Student: The target is a bacterial protein containing a peptidase S24/S26A/S26B/S26C domain. Its site consists mostly of beta strands, with a few loop residues, and the binder is a nanobody.

Target sequence: MNNTGCSAGTTEPFALRVIGDSMSPEFENGNIIIIDPAVPATHEAYVVIDYGGEILFGQYRVDEGRQWLHYLNPEHESIELLSQFEVKGVVIQRSTGRRKDLKHYNYSANQH

Starting nanobody: EVQLVESGGGLVQPGGSLRLSCAASGRTSSIKTMAWYRQAPGKGRELVAGINSDGSTNYADSVKGRFTISRDNAKNTLYLQMNSLRPEDTAVYYCAALLPYLGPDIQFVSGIMDYWGQGTLVTVSS

How do they meet?

Tutor: Through the nanobody's CDR3 loop, which forms backbone hydrogen bonds with target Ala15, Arg17 and Ile19 along one stretch, and Gly53 and Ile55 along another. Numbering is sequential along each chain, not an antibody scheme. All structures and binding effects here are computed predictions, not experimental measurements. Each mutant is compared with the current lead, the best design so far.

Student: What does Ser110Thr do to the starting nanobody?

Tutor: Predicted binding is essentially unchanged, so serine stays. Both residues hydrogen-bond to the backbone of target Ala15 through their own backbone and side chain. Threonine also rests against Ala15, and binder Ile112 gains contact with target Ile55, but the extra packing brings no clear benefit.

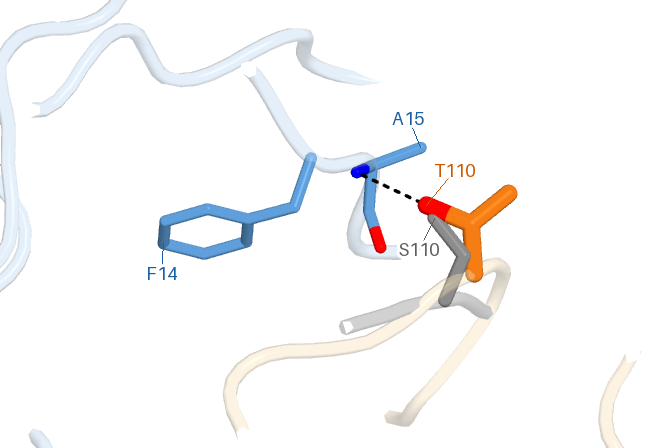
Ser110Thr beside target Phe14 and Ala15, with the old side chain gray, the new one orange and target residues blue. Here and below, any dashes link polar atoms that lie close in one sampled model; a bond that most other predictions lack is treated as absent in the text.

Student: And Leu102Asn?

Tutor: Predicted affinity falls. Leu102 lies against target Ile55, a pairing of two hydrophobic side chains. The mutant cannot be placed reliably, so its contacts are unknown, but a polar amide is probably a poorer partner for isoleucine.

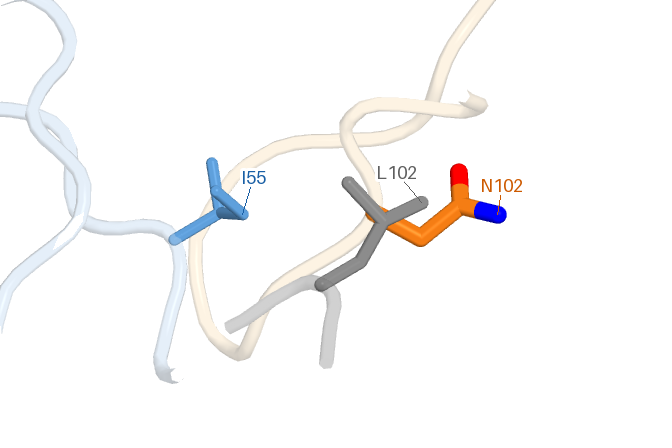
Leu102Asn shown with target Ile55.

Student: What happens with Asp105Leu?

Tutor: This mutant is a far poorer predicted binder. Asp105 makes a backbone hydrogen bond with target Ile19 and also bonds to target Ser22. Leucine may be too bulky or greasy beside these loop residues, though there is no dependable structure to confirm that.

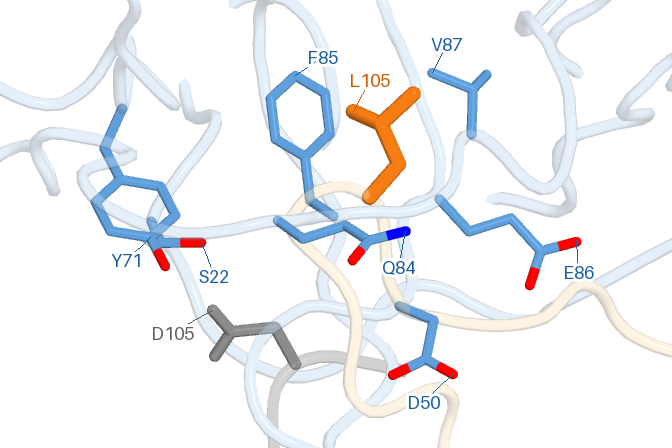
Asp105Leu laid onto the earlier design's pose, with target residues including Ser22, Asp50 and Tyr71.

Student: How about Gly111Met?

Tutor: It is predicted to bind more weakly. Gly111 only grazes target Phe14, and the mutant's placement is uncertain. Perhaps there is no room for a long side chain, or the loop needs a backbone shape that glycine adopts more easily.

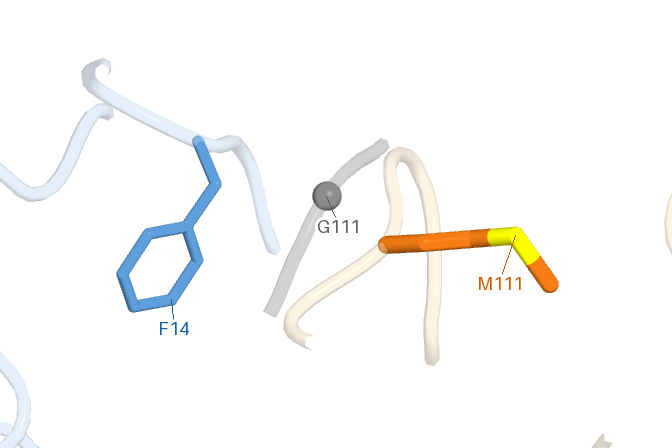
Gly111Met shown with target Phe14.

Student: Back at position 105, what does Asp105Gly do?

Tutor: Predicted affinity stays about level, and aspartate is kept. Glycine preserves the backbone bond with target Ile19 but loses the bond to Ser22. Binder Pro100 also loses contact with target Gly53, and binder Ser110 its side-chain bond to target Ala15. The Ser22 bond thus looks dispensable, which suggests that leucine's problem is the side chain it adds.

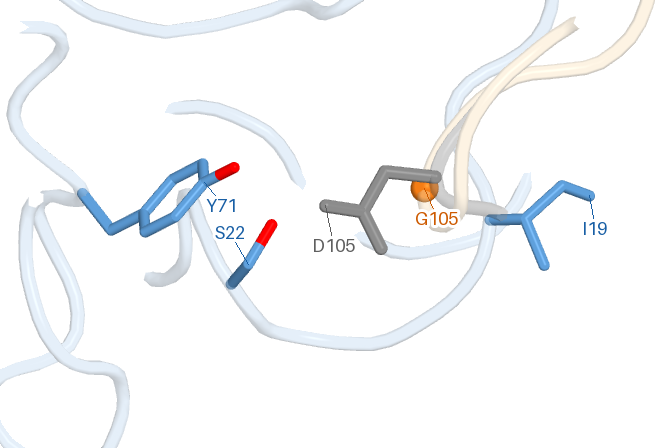
Asp105Gly with target Ile19, Ser22 and Tyr71.

Student: What about Asp114Leu?

Tutor: Predicted binding is reduced. Asp114 forms a salt bridge with target Lys88, which uncharged leucine cannot do. That is a plausible cause, although the mutant has no trustworthy modelled arrangement.

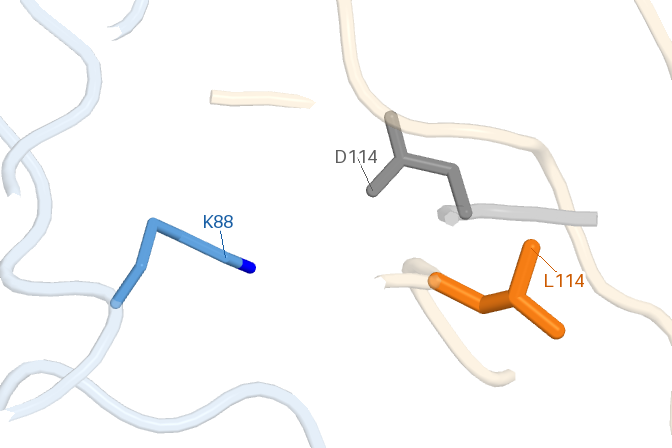
Asp114Leu shown with target Lys88.

Student: And Asp114Gly, at the same position?

Tutor: It too is a poorer predicted binder, again with an uncertain structure. Unlike at position 105, both a bulky replacement and a minimal one do harm. This points to the negative charge facing target Lys88 as the useful feature.

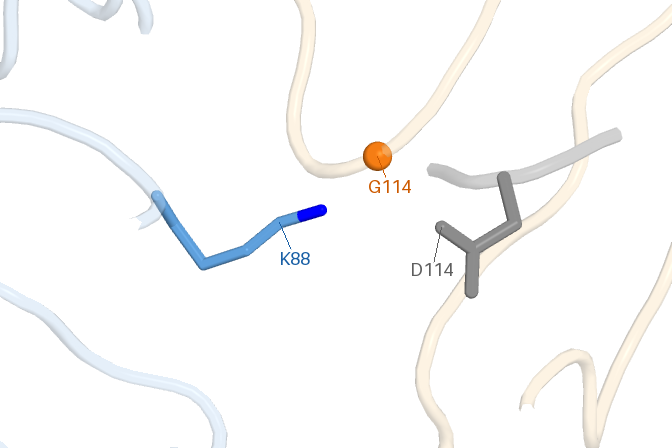
Asp114Gly shown with target Lys88.

Student: How does Pro100Ala fare?

Tutor: Predicted affinity rises, and this mutant becomes the current lead. Proline sits against target Asp50, Gly53, Glu54 and Ile55, whereas alanine keeps only Gly53 and Ile55. Removing the ring may ease crowding near the acidic residues, or let the backbone settle where neighboring binder Tyr101 hydrogen-bonds to the target.

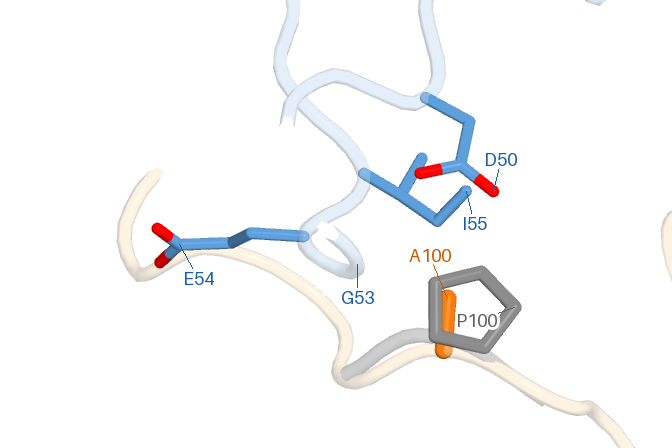
Pro100Ala with target Asp50, Gly53, Glu54 and Ile55.

Student: With Ala100 in place, what does Ile112Leu do?

Tutor: It is predicted to bind more tightly, so Leu112 is carried forward too. Isoleucine contacts target Phe14 and Leu16; leucine keeps those and also reaches target Lys88. The two side chains are equal in size, so leucine's different branching presumably fits this largely hydrophobic surface better.

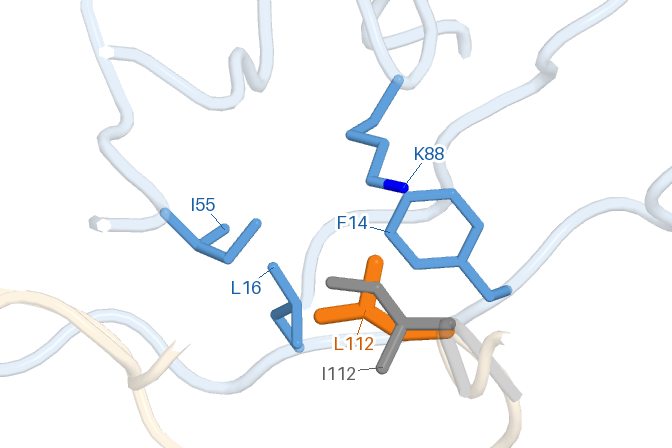
Ile112Leu with target Phe14, Leu16, Ile55 and Lys88.

Student: What comes of Gly103Ser?

Tutor: There is no real change in predicted binding, and glycine stays. Serine retains the backbone bond with target Ile55, adds a side-chain bond to that residue's backbone, and touches target Glu54. A new hydrogen bond may only repay the cost of taking its polar groups out of water.

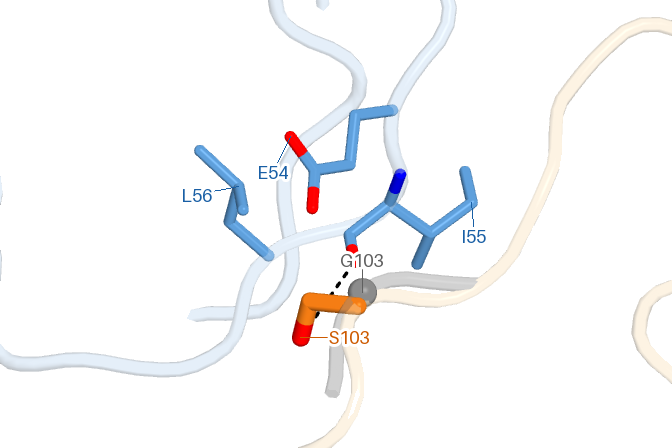
Gly103Ser with target Glu54, Ile55 and Leu56.

Student: And Phe108Leu?

Tutor: Predicted affinity rises sharply, making this the current lead. The contacts do not explain it: both residues only brush target Ala15 and Leu16, and binder Leu112 even loses its packing against Leu16. Leucine might suit the loop's bound shape better, but that is conjecture.

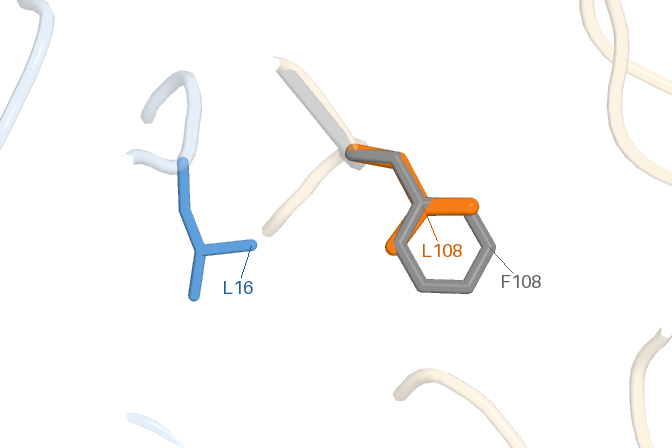
Phe108Leu shown with target Leu16.

Student: What does Ile106Tyr do on that background?

Tutor: Predicted binding is greatly reduced. Ile106 nestles among target Leu16, Ile55 and Phe57, while tyrosine lies against Ala15, Leu16 and Arg17, and the nanobody shifts. Binder Gly103 and Asp105 lose their hydrogen bonds to target Ile55 and Ser22, respectively, and binder Ala100 leaves target Gly53. The hydrophobic patch seems unable to accommodate a large ring with a polar tip.

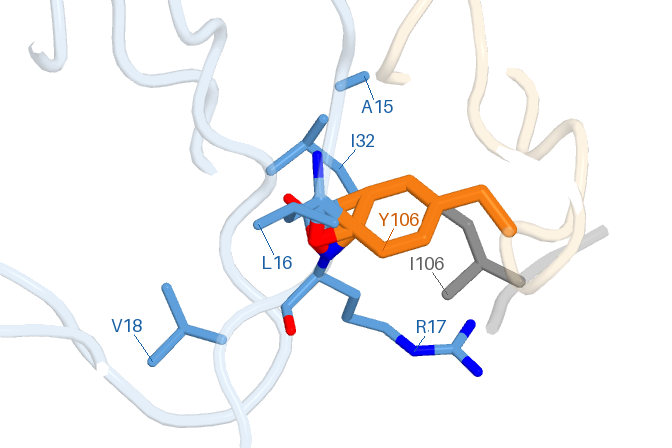
Ile106Tyr with the old binder laid onto the new pose, showing target Ala15, Leu16, Arg17, Val18 and Ile32.

Student: How about Leu112Trp?

Tutor: The mutant is predicted to bind much more weakly. In the current lead, Leu112 packs only against target Phe14. Tryptophan reaches Ile55 and Lys88 as well, but binder Asp114 loses its salt bridge to Lys88, and binder Ala100 its contact with target Gly53. The bulky ring probably disrupts more than it contributes.

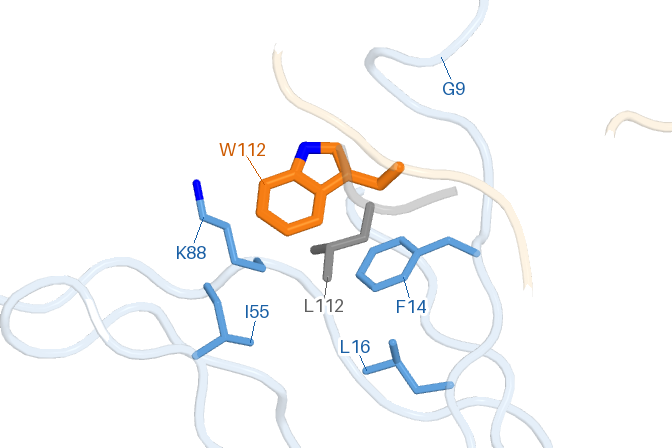
Leu112Trp with target residues including Phe14, Leu16, Ile55 and Lys88.

Student: What is the effect of Leu108Gly?

Tutor: Predicted affinity falls steeply. Glycine, like leucine, makes only glancing contact with target Ala15 and Leu16. Elsewhere, binder Tyr101 gains contact with target Glu54, while the salt bridge to target Lys88 disappears. With leucine well ahead of both phenylalanine and glycine, a medium-sized side chain may be what best supports the loop.

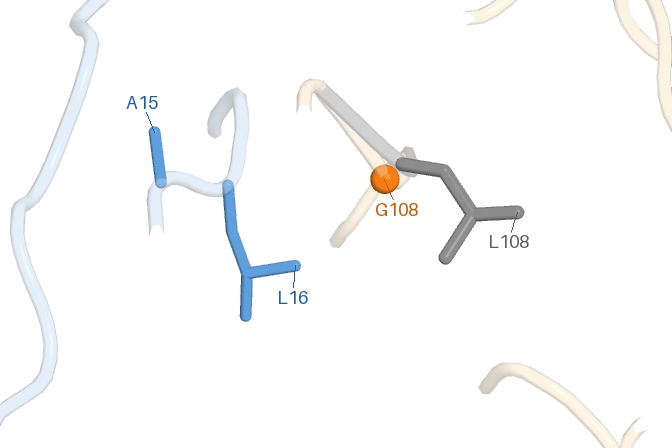
Leu108Gly with target Ala15 and Leu16.

Student: And Gly103His?

Tutor: It is about as good a predicted binder as the current lead, which stays. Histidine keeps the backbone bond with target Ile55 and adds packing against Glu54 and Leu56. As with serine, the backbone appears to matter more here than the side chain.

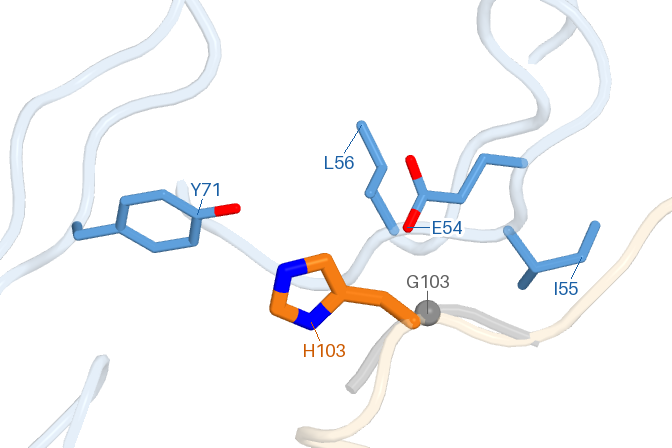
Gly103His with target Glu54, Ile55, Leu56 and Tyr71.

Student: What does Pro104Arg do?

Tutor: Predicted binding is about the same, so proline remains. Either residue has only marginal contact with target Ile19 and Glu54, and arginine forms no salt bridge with that glutamate. Binder Ser110 regains its side-chain bond to target Ala15, absent in the current lead, without evident benefit.

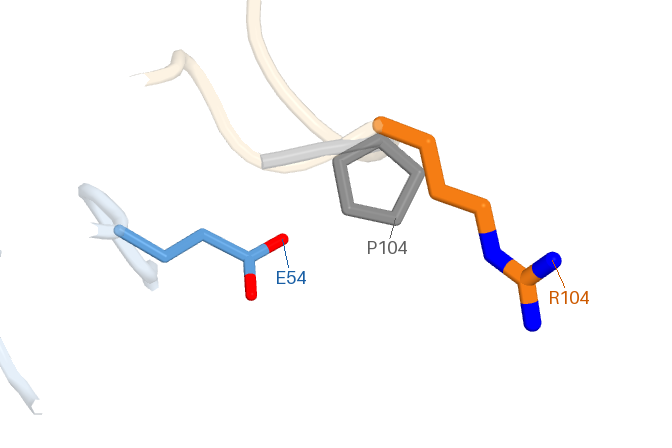
Pro104Arg shown with target Glu54.

Student: Which design ranks highest overall?

Tutor: The one carrying Pro100Ala, Phe108Leu and Ile112Leu. It is a far better predicted binder than the starting nanobody, and its interface is modelled with confidence.

Its sequence is: EVQLVESGGGLVQPGGSLRLSCAASGRTSSIKTMAWYRQAPGKGRELVAGINSDGSTNYADSVKGRFTISRDNAKNTLYLQMNSLRPEDTAVYYCAALLAYLGPDIQLVSGLMDYWGQGTLVTVSS

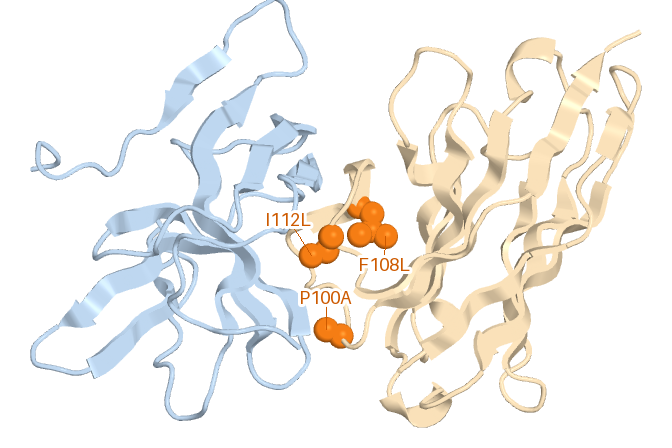
The whole final complex, with the target pale blue, the binder pale orange and side chains that differ from the start as orange spheres.

Student: So what does this target want from a binder?

Tutor: The predictions favor a CDR3 that pairs backbone to backbone with the site. Binder Tyr101 and Gly103 bond along the target's Gly53 to Ile55 stretch, while binder Asp105, Gln107, Val109 and Ser110 bond along Ala15 to Ile19.

Around that framework, they favor moderate aliphatic side chains: Leu102 against target Ile55, Ile106 among target Leu16, Ile55 and Phe57, and Leu112 against target Phe14. They also prefer a small alanine at binder position 100, leucine at 108 despite its scant contact, and aspartate at 114 facing target Lys88. Binder positions 103, 104 and 110 tolerate the replacements tried, and 105 tolerates glycine.

The changes to avoid, by these predictions, are large aromatics at 106, 108 and 112, asparagine at 102, leucine at 105, glycine at 108, methionine in place of Gly111, and loss of the charge at 114. At this site, predicted affinity seems to depend more on how well a side chain fits than on how much of the target it touches.